An exposed β-strand offers a binder a row of backbone hydrogen bonds, but water can make those too. A partner must also fit the side chains around it, covering nonpolar surface without stranding polar groups. That was the problem at this site on a lectin from Paxillus, where strands, loops and a short helix present aromatic, aliphatic and charged residues side by side.

The target sequence: MSYTIKLHLYQINPSRGYFCPVENTCWNFANGATWSQSEGACVLTMGGSGTSGTIRLMSDKGERIIVAIGVDNQKRWCDVVTGLAPDQTGVVINGEYYNKGKRAHMREKQLAKYSVTSAAGTKVEVQFTVSDGKNLVANCIIG

The starting 65-residue minibinder: RRVRYYQQVQLRSDDDRWESDFFLEVEKDDDDPDDVSYTLYDRGEPKRMTQKELVEFLEERIARR

Structure prediction before any mutation:
Amino acid sequence: MSYTIKLHLYQINPSRGYFCPVENTCWNFANGATWSQSEGACVLTMGGSGTSGTIRLMSDKGERIIVAIGVDNQKRWCDVVTGLAPDQTGVVINGEYYNKGKRAHMREKQLAKYSVTSAAGTKVEVQFTVSDGKNLVANCIIG
Amino acid sequence: RRVRYYQQVQLRSDDDRWESDFFLEVEKDDDDPDDVSYTLYDRGEPKRMTQKELVEFLEERIARR
């Protein structure tokens, strides 16, 4: 019944700044969702389908990004949000994937891979390397 | 119809350690997805917050570096 996503964060172009996680969120915590760390990876544990989490990262140059991952209808999904307004925190963004929120379409696409380049030129790519089953693995490459 | 969701939020402290600081009850209206309200559970005392108040609360803590 439970799912895990082991997310590896990599940065390959440090000249654009070093990104550090600043905020982790889980949606819906009541289903046993939580973040932990194992062997250098961020691990999202979810008590069932219909849960997700976000990590918000901030660079030493002030750029902010959000990476979202989850399981919807027994399939993984991901999204990347750049160009964050001051009021776009992980708490707000995580909820926008649900209950007819404006980002629900990204959850519903159930993507195994998604890439975006921010206005600052930062490329962010999330790709599941294990995209099926209950023990999922993904890489996030920044840079 | 109003539905309730629960979030756990972990913020990075200025010494680079993760802390599990907050639990939130999030109420959304099925008919108006922009109608969202939050209740913050900090030390067991529930506090109803607007989105603006919650964002300011979170950003202040993150800005402490």

The binder paired its first strand with target residues 22–29, flanked by two more strands and a helix. Each trial made two binder substitutions in the baseline, the best design up to that point. All structures and binding changes were computed predictions, not laboratory measurements.

## Trial 1: positions 10 and 59

Gln10→Phe with Glu59→Val was predicted to be strongly deleterious. In the baseline, first-strand Gln10 paired with the backbone of target Asn24, and helical Glu59 formed salt bridges with target Arg56 and Arg64. Valine cannot form such bridges, but the variant could not be placed reliably on the target, leaving the cause open.

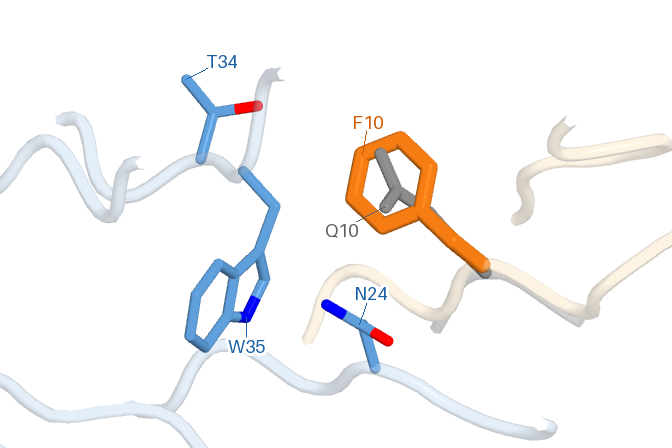
Gln10→Phe near target Asn24, Thr34 and Trp35, with the old side chain gray, the new one orange and target residues blue. The close-ups each come from a single predicted structure, whose polar contacts are dashed; the text follows the consensus of the predictions, so the two can differ.

## Trial 2: positions 28 and 65

Lys28→Met with Arg65→Phe was superior by the score and became the baseline. On the second strand, methionine gave up lysine's hydrogen bonds to the target backbone but still lay against target Trp27 and Asn99. The terminal residue, previously without a lasting contact, now met target Cys20, Met58 and Asp60. Either nonpolar replacement could have helped.

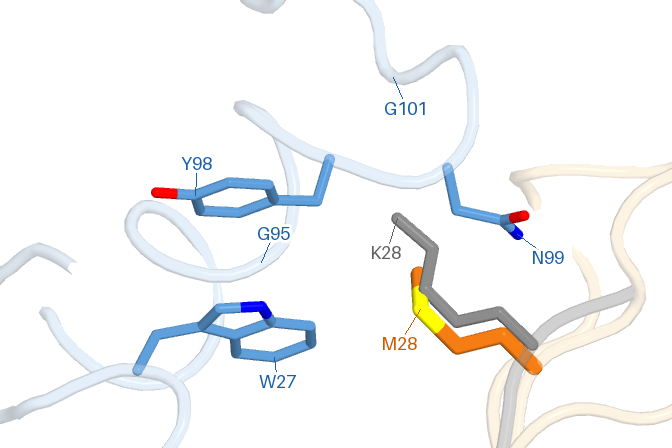
Lys28→Met near target Trp27, Gly95, Tyr98 and Asn99.

## Trial 3: positions 3 and 12

Val3→Met and Arg12→Ser were together predicted to be neutral, and were not kept. First-strand position 3 still only grazed target Asn99. In the following loop, serine preserved the backbone pairing with target Val22 and added a hydrogen bond to target Pro21, while several contacts with target Phe29 disappeared.

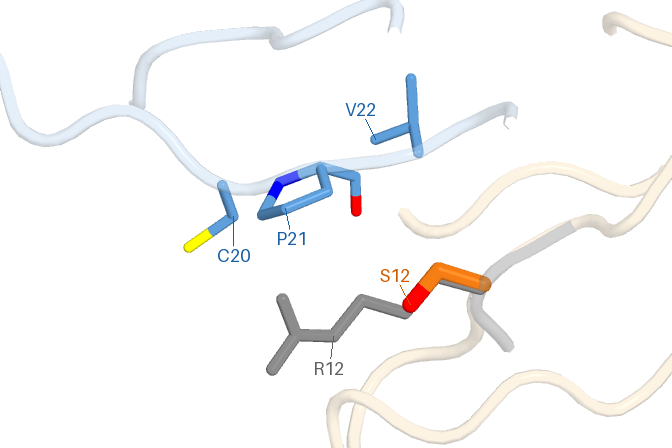
Arg12→Ser near target Cys20, Pro21 and Val22.

## Trial 4: positions 11 and 59

Leu11→Ile with Glu59→Trp was predicted to weaken binding, so the baseline stood. Isoleucine, at the end of the first strand, lost leucine's close fit against target Glu23. Tryptophan rested on target Arg64 but replaced neither salt bridge. Both losses may have mattered.

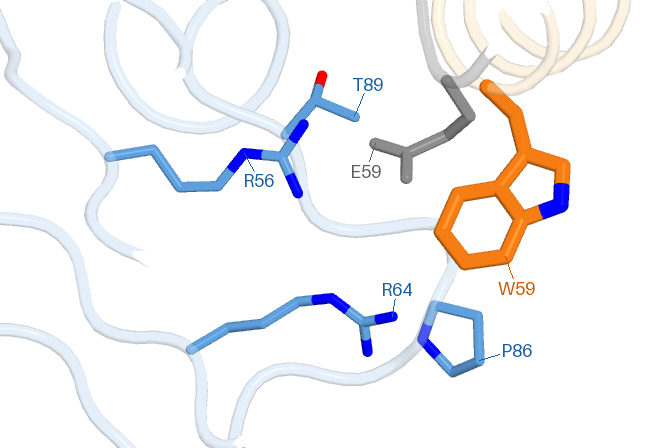
Glu59→Trp near target Arg56, Arg64, Pro86 and Thr89.

## Trial 5: positions 10 and 58

Gln10→Trp with Leu58→Ile was predicted to be beneficial, and both were carried forward. Tryptophan kept the backbone pairing and spread its broad ring over target Asn24, Cys26, Thr34 and Trp35. In the helix, isoleucine retained target Val91 but left Thr89, and binder Gln8 lost its hydrogen bond to target Thr34. Extra buried surface might explain the gain, though neither substitution was tested alone.

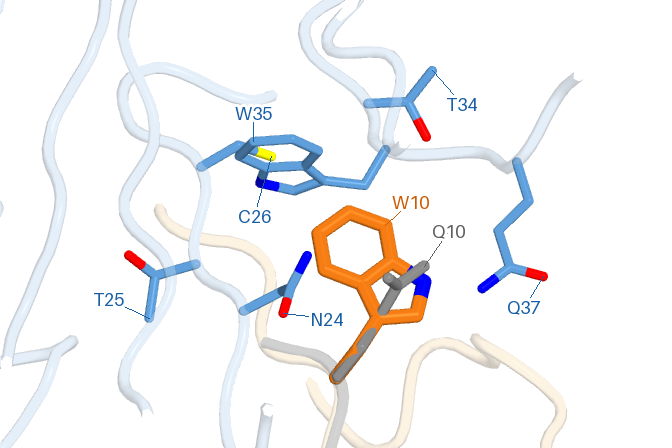
Gln10→Trp near target Asn24, Cys26, Thr34 and Trp35.

## Trial 6: positions 6 and 12

Tyr6→Gln with Arg12→Lys scored about level with the baseline, which stayed. First-strand glutamine kept the backbone bond to target Asn28 but lost the one to Phe29. Lysine reproduced arginine's contacts with target Val22. Both positions bonded through their backbones, which may explain their tolerance.

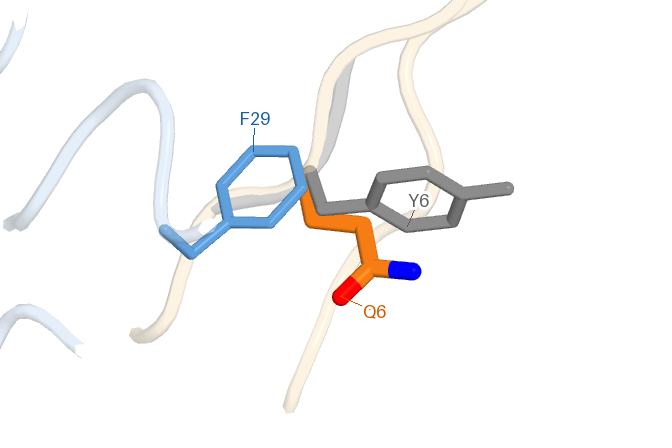
Tyr6→Gln beside target Phe29.

## Trial 7: positions 5 and 59

Tyr5→Ser with Glu59→Arg was far inferior by the score and was dropped. First-strand serine still touched target Trp27 and gained contacts with Asn28 and Phe29. Arginine lost both salt bridges and merely brushed target Pro86. Placing a positive charge near two target arginines was the likelier problem.

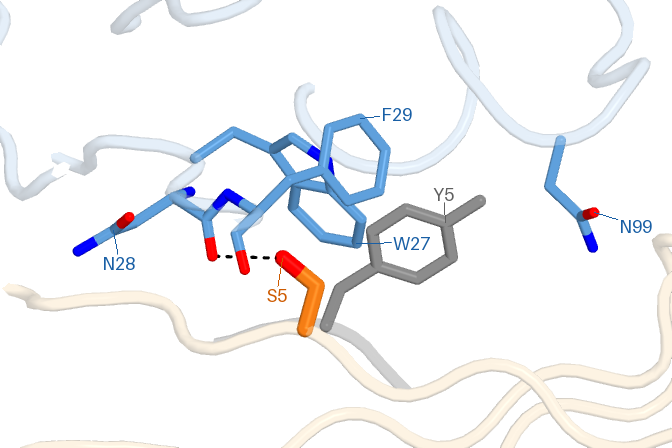
Tyr5→Ser near target Trp27, Asn28, Phe29 and Asn99.

## Trial 8: positions 29 and 59

A large loss of binding was predicted for Asp29→Ser with Glu59→Lys, and the baseline held. At the end of the second strand, serine turned a glancing contact with target Asn99 into a backbone hydrogen bond. Lysine found no stable partner, again suggesting that this basic patch prefers an acid.

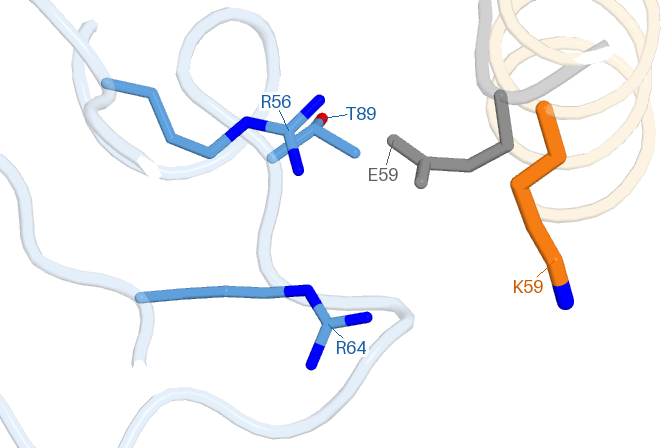
Glu59→Lys near target Arg56, Arg64 and Thr89.

## Trial 9: positions 7 and 28

Gln7→Ile with Met28→Leu was predicted to be deleterious and was set aside. First-strand glutamine had touched target Trp27 and Val91 and hydrogen-bonded to the latter's backbone. Isoleucine, lacking an amide, kept only Trp27. Leucine also lost methionine's contact with target Gly95, so the cost may have been shared.

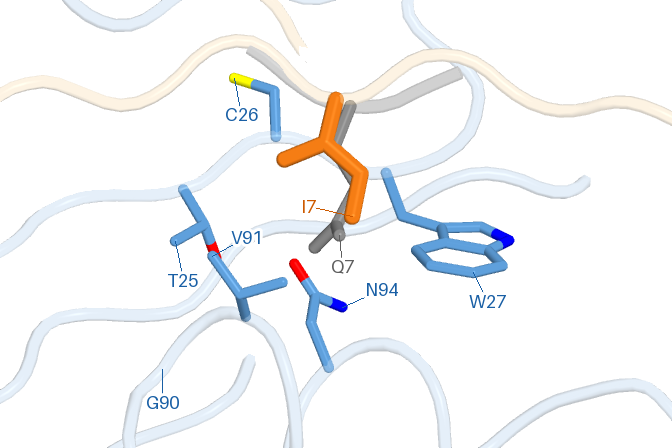
Gln7→Ile near target Trp27, Gly90, Val91 and Asn94.

## Trial 10: positions 5 and 11

Tyr5→Phe with Leu11→Asn was predicted to weaken binding sharply, leaving the baseline in place. Phenylalanine lay against target Trp27 as tyrosine had. Polar asparagine lost leucine's contact with target Glu23, and neighboring binder Arg12 came away from target Val22. That end of the strand pairing appeared to fray.

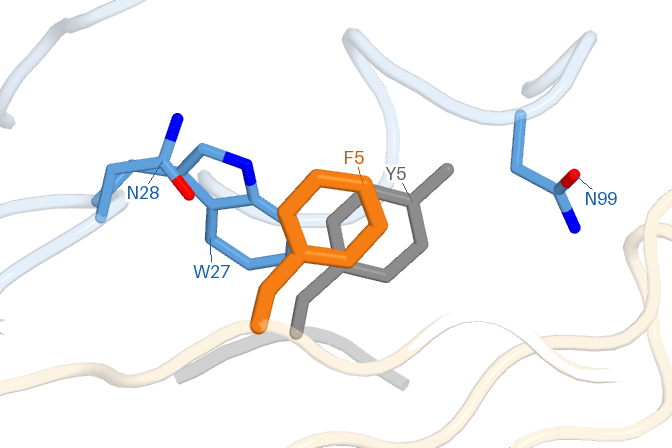
Tyr5→Phe near target Trp27, Asn28 and Asn99.

## Trial 11: positions 7 and 24

Gln7→His with Leu24→Gln proved far inferior by the score and was discarded. Gln7 and second-strand Leu24 had both covered target Val91. Disturbing that nonpolar contact from two sides was a plausible cause, but no dependable bound structure emerged to check it.

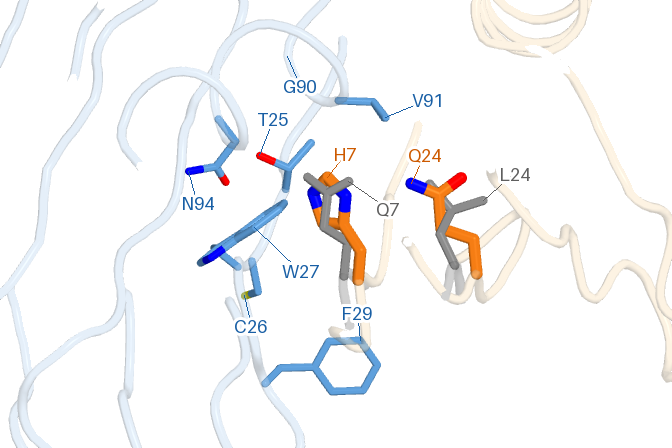
Gln7→His and Leu24→Gln near target Trp27, Val91 and Asn94.

## Trial 12: positions 5 and 24

Tyr5→Phe with Leu24→Ile was predicted to be neutral, so the baseline remained. Phenylalanine again met target Trp27, while isoleucine stayed nonpolar but touched target Val91 only lightly. The tolerance of Phe5 here pointed to Leu11→Asn as the main liability in trial 10.

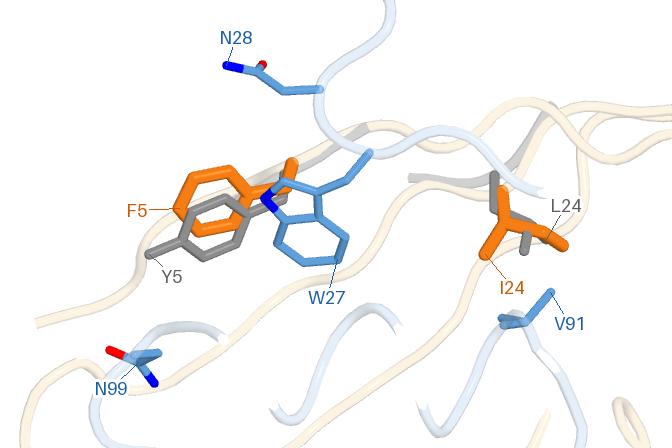
Tyr5→Phe and Leu24→Ile near target Trp27, Asn28, Val91 and Asn99.

## Trial 13: positions 5 and 8

Tyr5→Gly with Gln8→Glu was predicted to strengthen binding and became the new baseline. Glycine gave up the ring's packing on target Trp27. First-strand glutamate left target Phe29, kept its backbone pairing with Cys26 and restored the hydrogen bond to Thr34, whose hydroxyl suits a carboxylate. Binder Val3 and Gln7 gained contacts too, so the benefit could not be assigned to one substitution.

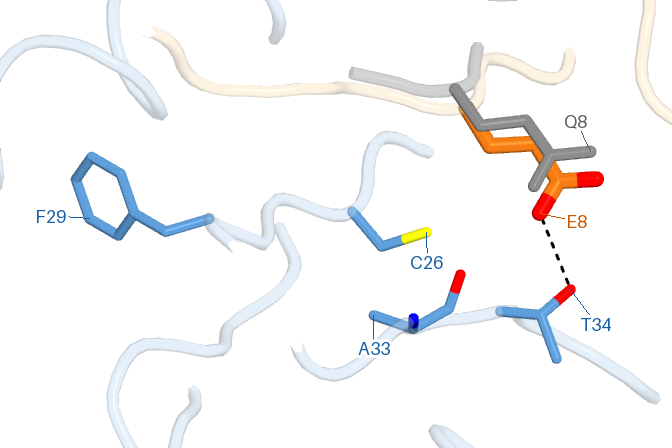
Gln8→Glu near target Cys26, Phe29, Ala33 and Thr34.

## Trial 14: positions 6 and 30

Tyr6→Lys with Asp30→Glu made little predicted difference and was not adopted. Lysine kept the backbone bond to target Asn28 but not the packing on Phe29. Loop residue 30 lost its backbone hydrogen bond to target Lys100. Neither lost contact seemed essential.

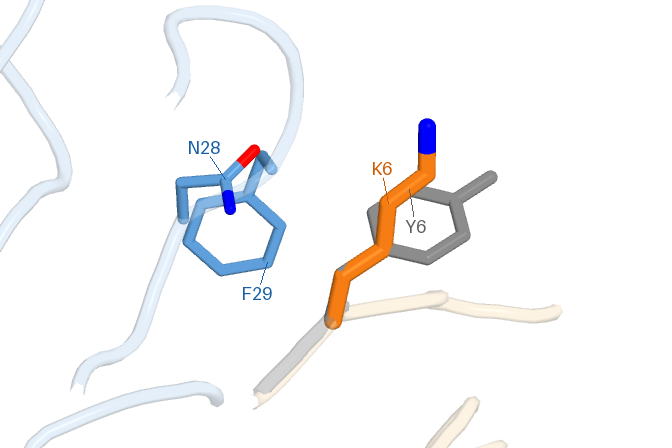
Tyr6→Lys near target Asn28 and Phe29.

## Trial 15: positions 4 and 55

Arg4→Lys with Val55→Ala was predicted to be strongly deleterious, and the baseline stood. First-strand position 4 only skimmed target Phe29 either way. In the helix, the smaller alanine kept target Asp87 but lost Thr89, and binder Glu8 lost its bond to target Thr34. A less well seated helix was possible, though these modest changes did not fully explain so large a drop.

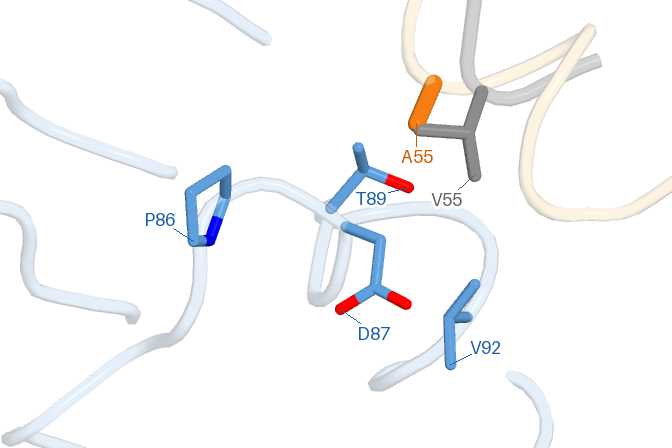
Val55→Ala near target Pro86, Asp87, Thr89 and Val92.

## Trial 16: positions 6 and 59

Tyr6→Lys with Glu59→Val was inferior by the score and was not retained. Lysine behaved as in trial 14, while valine exchanged both salt bridges for faint contacts with target Pro86 and Asp87. Since Lys6 had been tolerated on this same baseline, losing the glutamate was the probable cause.

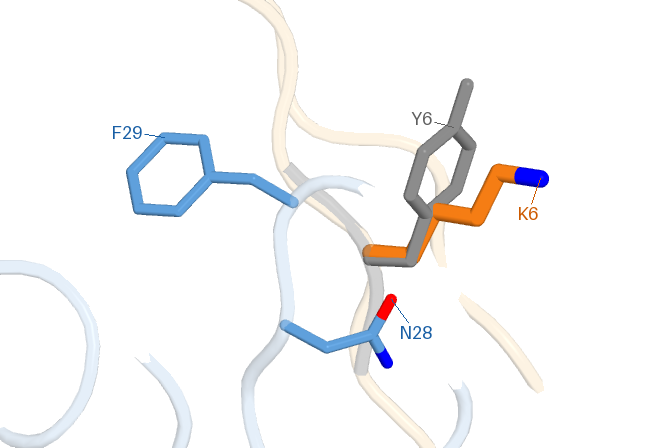
Tyr6→Lys beside target Asn28 and Phe29.

## Trial 17: positions 6 and 10

Tyr6→Arg with Trp10→Gln was predicted to be neutral, and the baseline was kept. Both backbone pairings survived. Ring packing gave way to hydrogen bonds, from arginine to the backbone of target Phe29 and from glutamine to that of target Trp35. Polar contacts may have compensated, which cautioned against crediting tryptophan alone for trial 5.

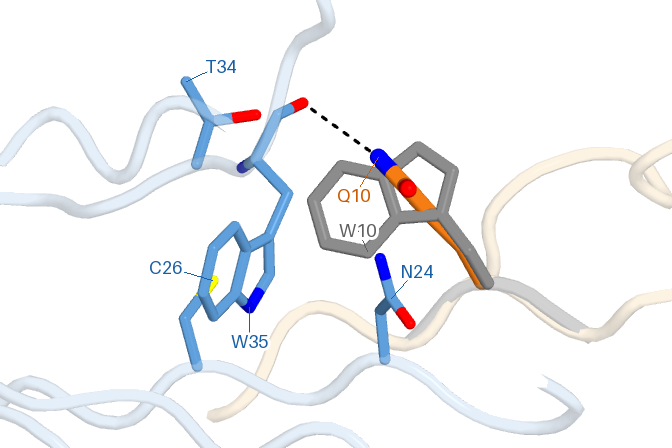
Trp10→Gln near target Asn24, Cys26, Thr34 and Trp35.

## What the predictions favor

The best design came from trial 13 and carried Tyr5→Gly, Gln8→Glu, Gln10→Trp, Lys28→Met, Leu58→Ile and Arg65→Phe. It was far superior to the start by the score, with a confidently modelled interface, although Phe65 no longer made a steady contact.

Its sequence: RRVRGYQEVWLRSDDDRWESDFFLEVEMDDDDPDDVSYTLYDRGEPKRMTQKELVEFIEERIARF

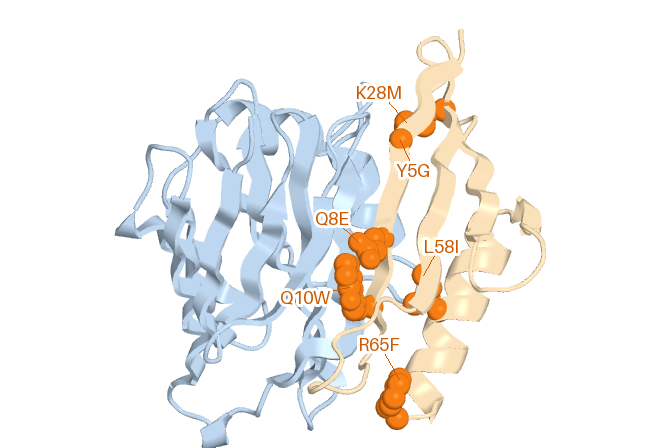
The final complex, with the target pale blue, the binder pale orange and side chains that differ from the start as orange spheres.

The predictions favor a binder strand paired with the target backbone through positions 6, 8, 10 and 12. Positions 6 and 12 accepted varied side chains, position 10 accepted tryptophan or glutamine, and position 5 needed no ring. Among side chains, the models favor Gln7 bonding to the backbone of target Val91, Glu8 bonding to target Thr34, and Leu11 against target Glu23. They also favor nonpolar residues at 24 and 58 around target Val91, methionine at 28 against target Trp27, and valine at 55 against target Thr89.

The most consistent preference was for Glu59 facing target Arg56 and Arg64, as every variant replacing it was predicted to bind more weakly. Because substitutions came in pairs, these assignments remain inferences, but the predictions argue against removing or reversing that charge, replacing Gln7, making position 11 or 24 polar, or shrinking Val55.